# Substitutions in a minibinder against a Marinococcus DUF3219 protein

The target was the DUF3219 domain-containing protein from Marinococcus.

Target sequence: MIYIDSRAFQEETLRRYDRTEEGKQLVEFTFLVTHEEYHDVTVLLYENDFNVQVGESEPFQAEILQYSTDTVNLYEPGSRSRYTLALIEKLTEEPQLFG

Starting binder sequence: SAEARRLARRAIRRSRRRIRRAARRFRGRPQPLLPLVIDKNGNEIIADIQVLSVEGDEARLQIRLMNKKTGEPYGPPQEVTVNLNQ

Co-folded model of the target and the binder:
Amino acid sequence: MIYIDSRAFQEETLRRYDRTEEGKQLVEFTFLVTHEEYHDVTVLLYENDFNVQVGESEPFQAEILQYSTDTVNLYEPGSRSRYTLALIEKLTEEPQLFG
Amino acid sequence: SAEARRLARRAIRRSRRRIRRAARRFRGRPQPLLPLVIDKNGNEIIADIQVLSVEGDEARLQIRLMNKKTGEPYGPPQEVTVNLNQ
């Protein structure tokens, strides 16, 4: 289970969950989005600023590194689309602006 | 409708650099973009733009417009071909 801003996503496949060479958390996973979920997921991704928790691990703040979908038209009732979403940790340190 | 086509063209214009980048990195998989545009009544519309194919200097796009607040579609899905050098 992967949580993005308290919304629970059941991953199909957890492709990657590790740190980059720069030390940033990186999670990449696939999940299904239904016709009924299309609006909420689209708005969530549009905002592009997430608190992410993978299972019971420590949460981290992230943005989209990359995502892709299949070509399914989610406006069709009964449809489902597979999303592949890669999220990367944002810098948690604000340099000189906070003392 | 005419407004839906206008919004799609505006969304493409607002995203031209990102569309060009997505098209140059195209590997046969859709690479969605989600620019925001405002309709004539002030409604916020998310344009779900996907690059479907790239041939030479042209990219074929699929565009689905969504009212951000209500989730309602703004017309049917559109297919638009754009020239990447413009």
């Amino acid at each position: 289970m992967i949580y993005i801003d308290s919304r629970a996503f059941q991953e199909e496949t957890l492709r990657r969950y590790d740190r980059t060479e720069e030390g940033k958390q990186l999670v990449e996973f696939t999940f299904l989005v239904t016709h009924e979920e299309y609006h909420d997921v689209t708005v969530l991704l549009y905002e592009n600023d997430f608190n992410v928790q993978v299972g019971e691990s420590e949460p981290f703040q992230a943005e989209i590194l990359q995502y892709s979908t299949d070509t399914v038209n989610l406006y069709e009732p009964g449809s489902r689309s597979r999303y592949t979403l890669a999220l990367i940790e944002k810098l948690t340190e604000e340099p000189q602006l906070f003392g | 409708s005419a407004e839906a086509r206008r919004l799609a063209r505006r969304a493409i214009r607002r995203s031209r650099r990102r569309i060009r980048r997505a098209a140059r990195r195209f590997r046969g998989r859709p690479q969605p973009l989600l620019p925001l545009v405002i309709d004539k009544n002030g409604n916020e519309i998310i344009a779900d733009i996907q690059v479907l194919s790239v041939e030479g200097d042209e990219a074929r796009l699929q565009i689905r417009l969504m009212n951000k607040k209500t989730g309602e579609p703004y017309g049917p899905p559109q297919e638009v071909t754009v020239n990447l050098n413009q």

All structures and binding outcomes here came from prediction, and none from experiment.

## Round 1: P76->E

With P76->E, the binder was predicted to bind far worse than the starting design. Neither side chain made a stable target contact from this loop position, and neighbouring P77 gained packing against target Y75, so the contacts did not explain the drop. Proline may have been holding the loop in shape.

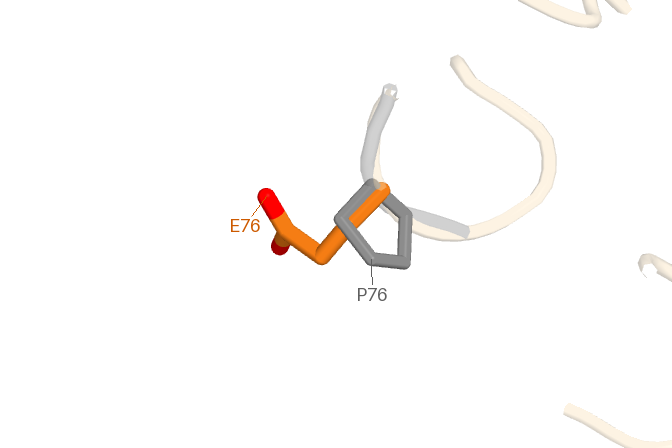
Binder P76->E, with no target residue near enough to draw; close-ups show the old side chain in gray, the new one in orange and target residues in blue. Only one of the repeated predictions is pictured each time, with dashes for its possible hydrogen bonds; only those that persist from model to model count as bonds in the text.

## Round 2: Q62->R and R64->M

Together, Q62->R and R64->M in the binder's fourth strand were superior by the score, and this design became the current lead. Q62 had no lasting contact, whereas arginine hydrogen-bonded to the backbone of target T71 and V72. At binder position 64, methionine gave up the bond to target V72 and lay against target Y38 and Y75. The pair plausibly divided the work, moving backbone recognition to position 62 and offering the tyrosines a nonpolar partner.

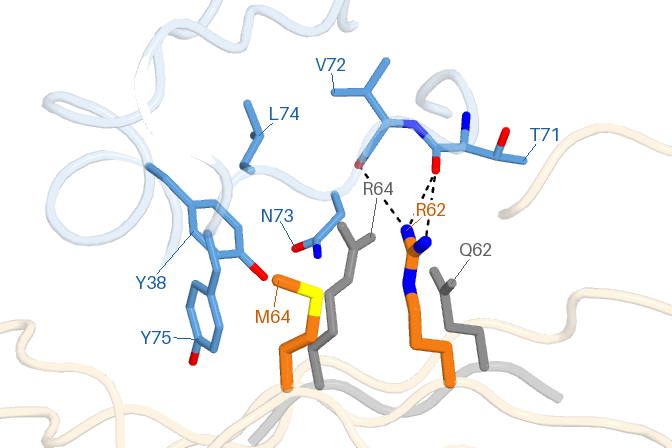
Binder Q62->R and R64->M with target Y38, T71, V72, N73, L74 and Y75.

## Round 3: L34->Y and R62->S

Combining L34->Y with R62->S gave a design far inferior to the current lead by the score. The loop tyrosine kept leucine's contacts with target T42, L45 and Y46 and added Y67, but serine lost the bonds to the backbone of target T71 and V72. Binder P30 also let go of target T69 and T71, and binder K68 of target E47. Serine's short reach was a likely cause, though the tyrosine may have contributed.

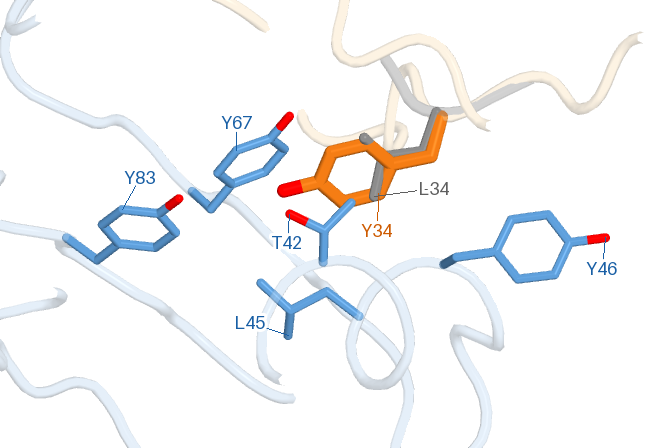
Binder L34->Y with target T42, L45, Y46, Y67 and Y83.

## Round 4: R62->K

On its own, R62->K made predicted binding worse. Lysine kept the positive charge and the hydrogen bond to the backbone of target T71, but missed target V72. Charge alone therefore seemed insufficient: arginine's broad guanidinium group can span neighbouring carbonyls more readily than lysine's amine.

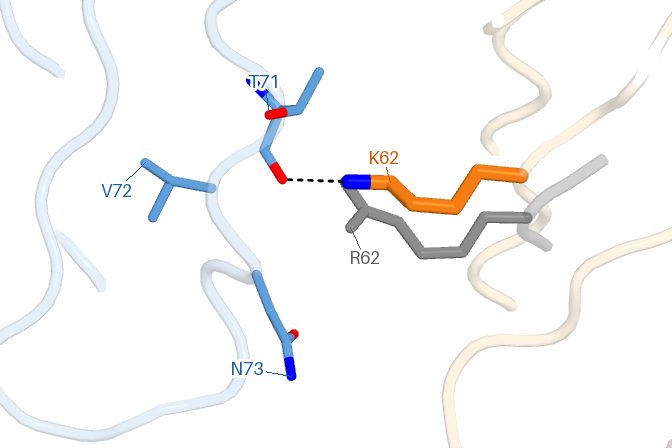
Binder R62->K with target T71, V72 and N73.

## Round 5: Q31->L and Y74->Q

The variant carrying Q31->L and Y74->Q was inferior by the score. In the first strand, leucine rested on target Q66 as glutamine had, while the loop substitution removed only a glancing contact with target Y75. Binder R29 and P30 lost their hydrogen bonds to target S68 and T69, which may have outweighed new packing by binder R62 and M64.

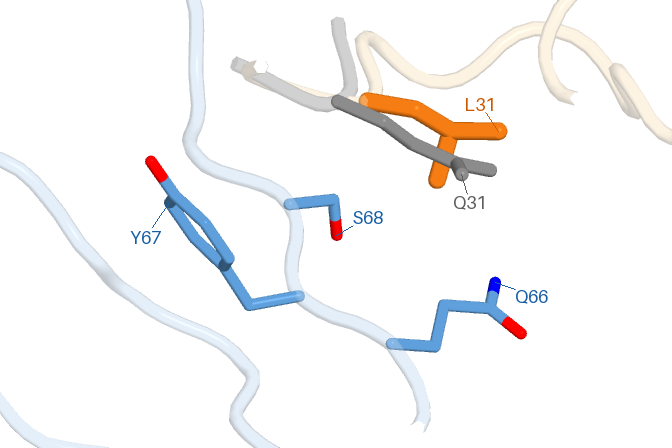
Binder Q31->L with target Q66, Y67 and S68.

## Round 6: D48->E and K68->I

Predicted binding was better with D48->E and K68->I, and both were carried forward. In the third strand, the longer glutamate kept the hydrogen bond to target Y38 and also packed against that residue. The loop isoleucine traded a salt bridge with target E47 for contact with target V43, while staying on target Y46. Elsewhere, binder L52 reached target T71, and binder L34 left target T42. A closer fit to the target helix may have helped, but neither substitution was tested alone.

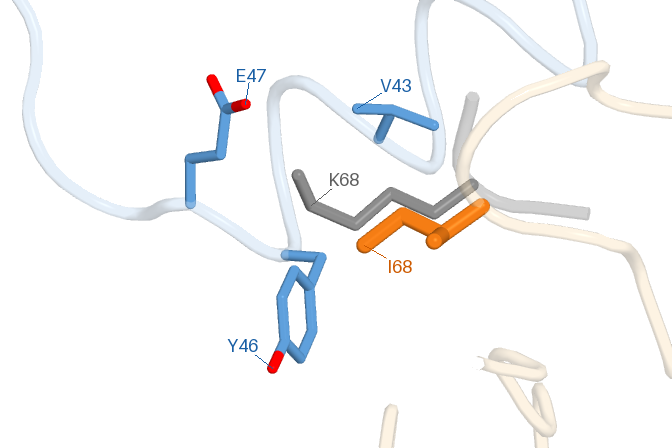
Binder K68->I with target V43, Y46 and E47.

## Round 7: Q31->R and I46->M

Q31->R with I46->M was far inferior to the new lead by the score. Binder Q31 had touched target Q66 and Y67 and bonded to the latter's backbone, while binder I46, in the third strand, had sat against target T42, V43 and Y46. The variant could not be placed reliably on the target, leaving no new contacts to interpret and no way to divide the blame.

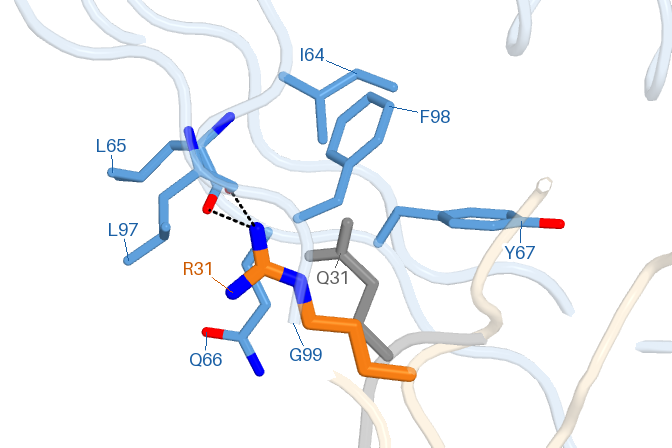
Binder Q31->R with target residues including I64, L65, Q66 and Y67.

## Round 8: V54->R and M66->F

The design with V54->R and M66->F was predicted to bind far worse. Binder position 54, in the third strand, made no persistent contact before or after. In the fourth strand, M66 had nestled against target Y38, H39 and T42, and phenylalanine kept only H39 and T42. A rigid ring may have fitted poorly there, or the arginine may have disturbed the binder itself.

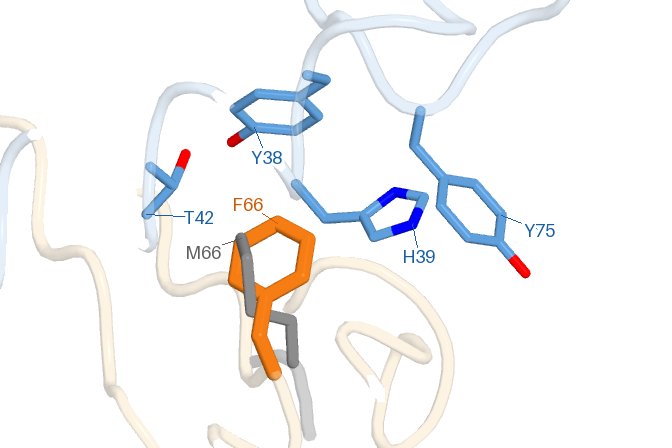
Binder M66->F with target Y38, H39, T42 and Y75.

## Round 9: L36->R and M66->F

Pairing L36->R with M66->F was inferior to the current lead by the score. Arginine, in the second strand, stayed against target Y46. This time phenylalanine kept all of methionine's partners and added target Y75, so losing target Y38 could not explain both results. Binder I46 lost target T42 and binder I68 lost target V43, suggesting that one of the bulkier side chains unsettled packing along the helix.

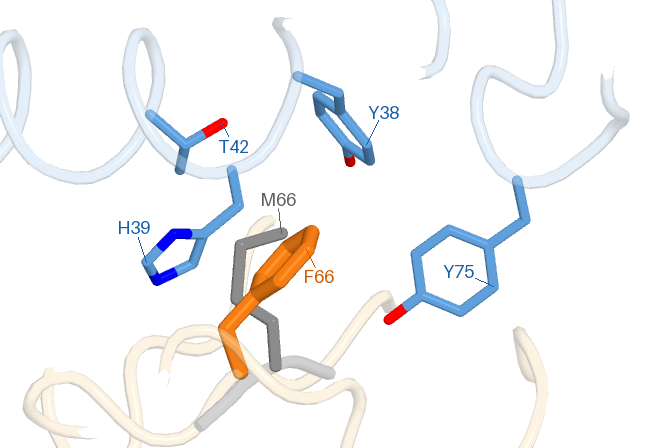
Binder M66->F beside target Y38, H39, T42 and Y75.

## Round 10: Q31->F and P73->V

Predicted binding was worse after Q31->F and P73->V. Phenylalanine lay against target Q66 and S68 but gave up glutamine's contacts with target Y67, including the hydrogen bond. Valine, like the loop proline, touched target Y75. Binder R29 left its packing on target T69 and came near target R15, a like charge. That repulsion or a looser loop may have outweighed new hydrogen bonds to target Q66 and T84.

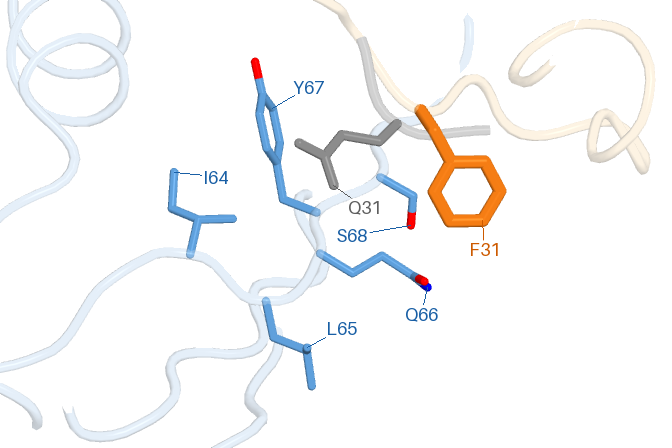
Binder Q31->F with target I64, L65, Q66, Y67 and S68.

## Round 11: R29->L and I46->F

By the score, R29->L with I46->F was far inferior. The binder's loop residue R29 had bonded to the backbone of target T69 and leaned on target T69 and D70, but the variant gave no trustworthy binding arrangement for comparison. Both designs that replaced binder I46 ended this way, hinting that compact, branched isoleucine suited the target helix, although each carried another substitution.

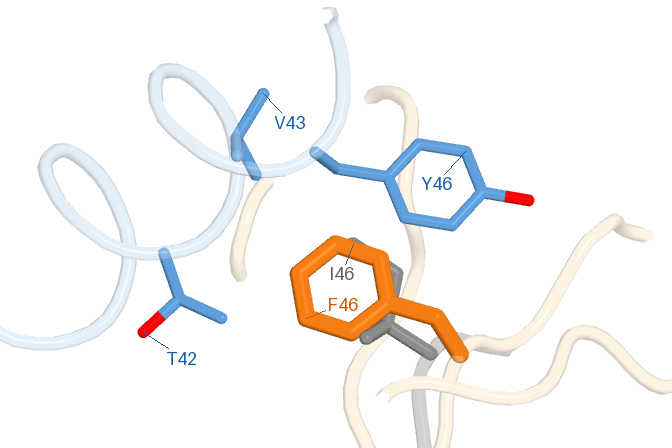
Binder I46->F with target T42, V43 and Y46.

## Round 12: Q31->K and M66->L

Q31->K and M66->L left the score essentially unchanged and were not kept. Leucine reproduced methionine's contacts with target Y38, H39 and T42, suggesting that another aliphatic side chain could serve. Lysine stayed on target Q66 but lost the contacts with target Y67, so glutamine's hydrogen bond there appeared dispensable.

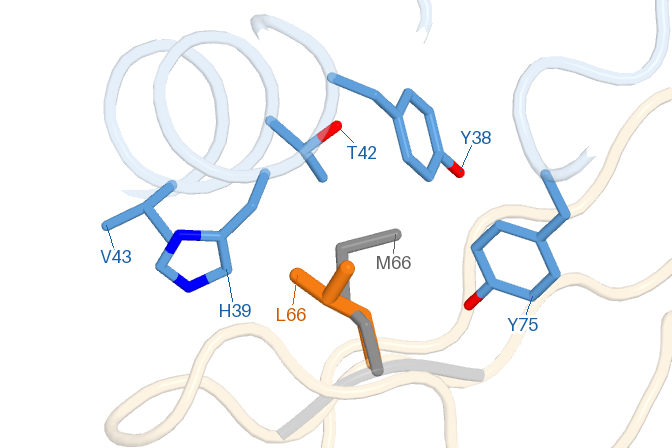
Binder M66->L with target Y38, H39, T42, V43 and Y75.

## Round 13: P32->N

The design with P32->N alone was predicted to bind better and became the current lead. Proline, in the first strand, had simply rested against target Y67. Asparagine made a backbone-to-backbone hydrogen bond with that residue, packed against target Y67 and S68, and bonded to both the backbone and side chain of target T69.

Proline lacks a backbone NH, so replacing it probably allowed pairing with the target strand, with the side-chain amide adding further bonds. Binder E48 and Q50 also gained hydrogen bonds to target Y67 and T69, respectively, although binder R29, E48 and L52 lost some packing.

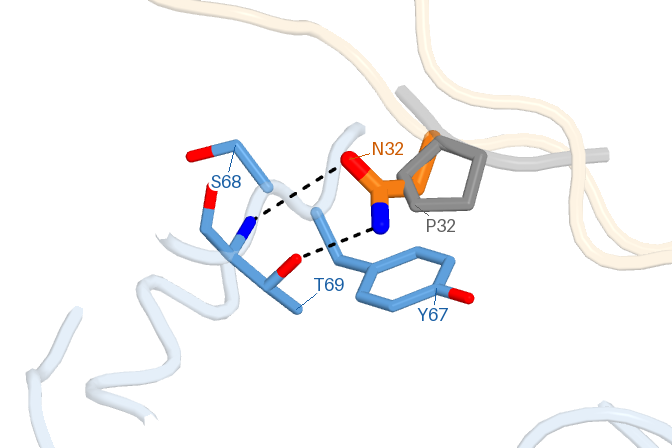
Binder P32->N with target Y67, S68 and T69.

## Round 14: N32->G and L36->K

Against that lead, N32->G with L36->K was far inferior by the score. Glycine retained the backbone bond to target Y67 but lost asparagine's other contacts, and binder Q50 lost its bonds to the backbone of target T69 and D70. Lysine still touched target Y46. Backbone pairing alone seemed insufficient, though glycine's flexibility or the new charge could also have hurt.

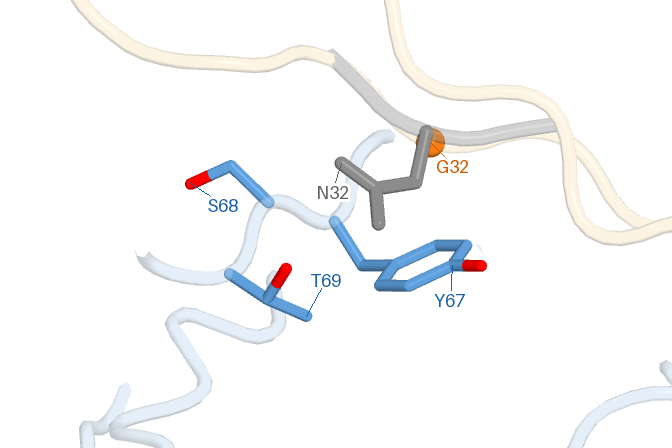
Binder N32->G with target Y67, S68 and T69.

## Round 15: L36->I and P73->S

With L36->I and P73->S, the binder was predicted to bind worse. Isoleucine stayed on target Y46 and serine on target Y75. A backbone hydrogen bond to target Y75 passed from binder G71 to binder L65, which suggested a loop rearranging without its proline, but the direct contacts gave no clear explanation.

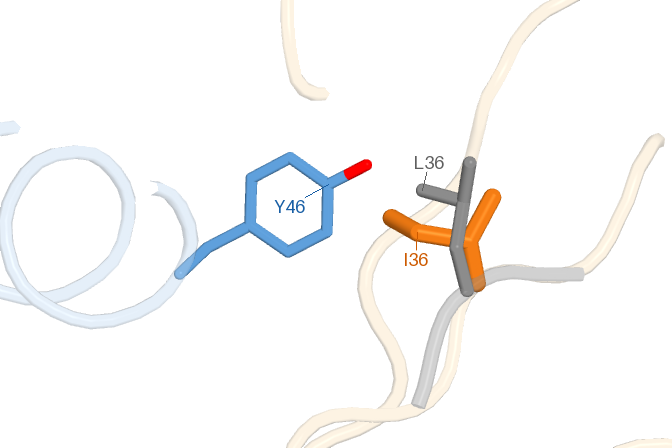
Binder L36->I with target Y46.

## Round 16: E48->F and R62->H

E48->F and R62->H made predicted binding far worse. Phenylalanine replaced glutamate's hydrogen bonds to target Y38 and Y67 with packing against target Y67 and T69. Histidine, shorter than arginine, lost the bonds to the backbone of target T71 and V72 and found no stable partner. Removing both polar anchors probably left target groups unsatisfied, though their separate costs were unknown.

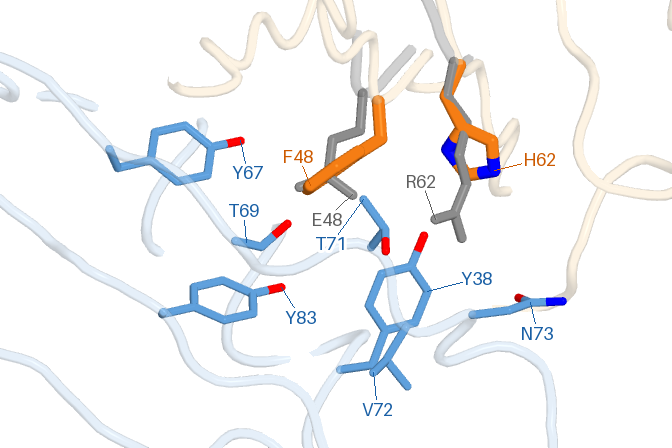
Binder E48->F and R62->H with target residues including Y38, Y67, T69, T71 and V72.

## Round 17: L36->A

L36->A was about level with the current lead by the score and was not adopted. Even alanine touched target Y46, which also gained a hydrogen bond from binder E44. Leucine's bulk therefore seemed unnecessary here, or its loss was offset by the new bond.

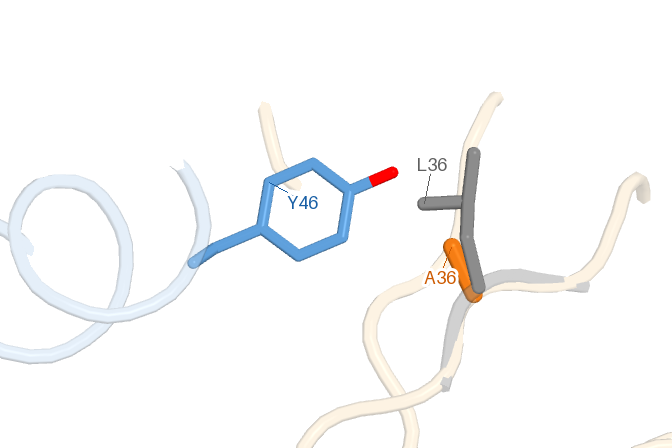
Binder L36->A with target Y46.

## Round 18: Q31->T and I68->T

Predicted binding hardly moved with Q31->T and I68->T, so the current lead stayed. Binder T31 kept the contact with target Q66. Binder T68 kept its backbone hydrogen bond to target H39 but no longer packed against target Y46, suggesting that this packing mattered little.

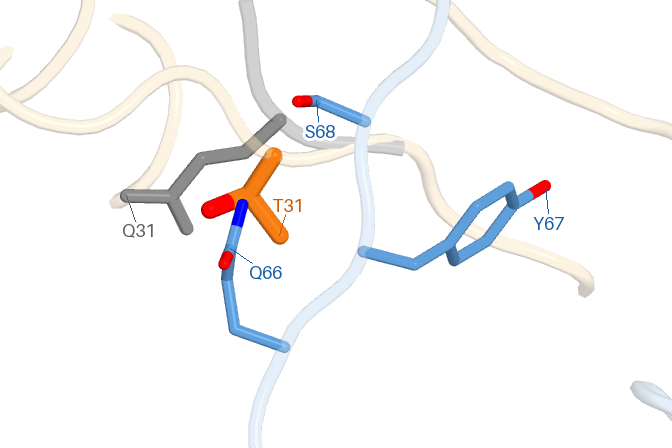
Binder Q31->T with target Q66, Y67 and S68.

## The design with P32->N, D48->E, Q62->R, R64->M and K68->I

The best design overall came from round 13 and included the substitutions from rounds 2 and 6. It was predicted to bind far better than the starting design, with a confidently modelled interface.

Final binder sequence: SAEARRLARRAIRRSRRRIRRAARRFRGRPQNLLPLVIDKNGNEIIAEIQVLSVEGDEARLRIMLMNIKTGEPYGPPQEVTVNLNQ

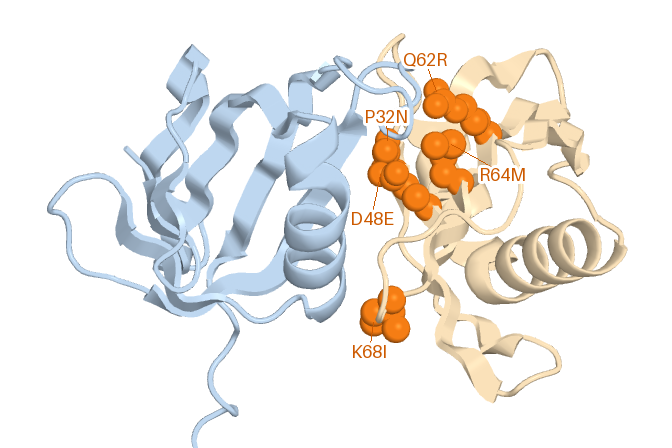
The whole final complex, with the target in pale blue, the binder in pale orange and side chains that differ from the start as orange spheres.

## What this target wanted from a binder

Along the target's strand and loop from Y67 to V72, the predictions favored hydrogen-bonding partners. The clearest cases, each isolated by a single substitution, were asparagine at binder position 32, facing target Y67 to T69, and arginine at 62, spanning the backbone of target T71 and V72. Binder E48, linking target Y38 and Y67, and binder Q50, bonding to target T69 and D70, completed this network.

Against the target helix and Y75, they favored medium-sized nonpolar side chains on the binder: isoleucine at 46, methionine at 64, methionine or leucine at 66, and proline at 73. These preferences were less certain because they came from paired substitutions. The binder tolerated lysine or threonine at 31, alanine at 36 and threonine at 68.

The predictions argued against proline at binder position 32 and against replacing R62, even with lysine. With the same caution about pairs, they also disfavored glycine at 32, positive charge at 36, phenylalanine at 48 or 66, and replacing I46 or P73. Glutamate in place of binder P76 was strongly disfavored even though that position made no stable contact with the target.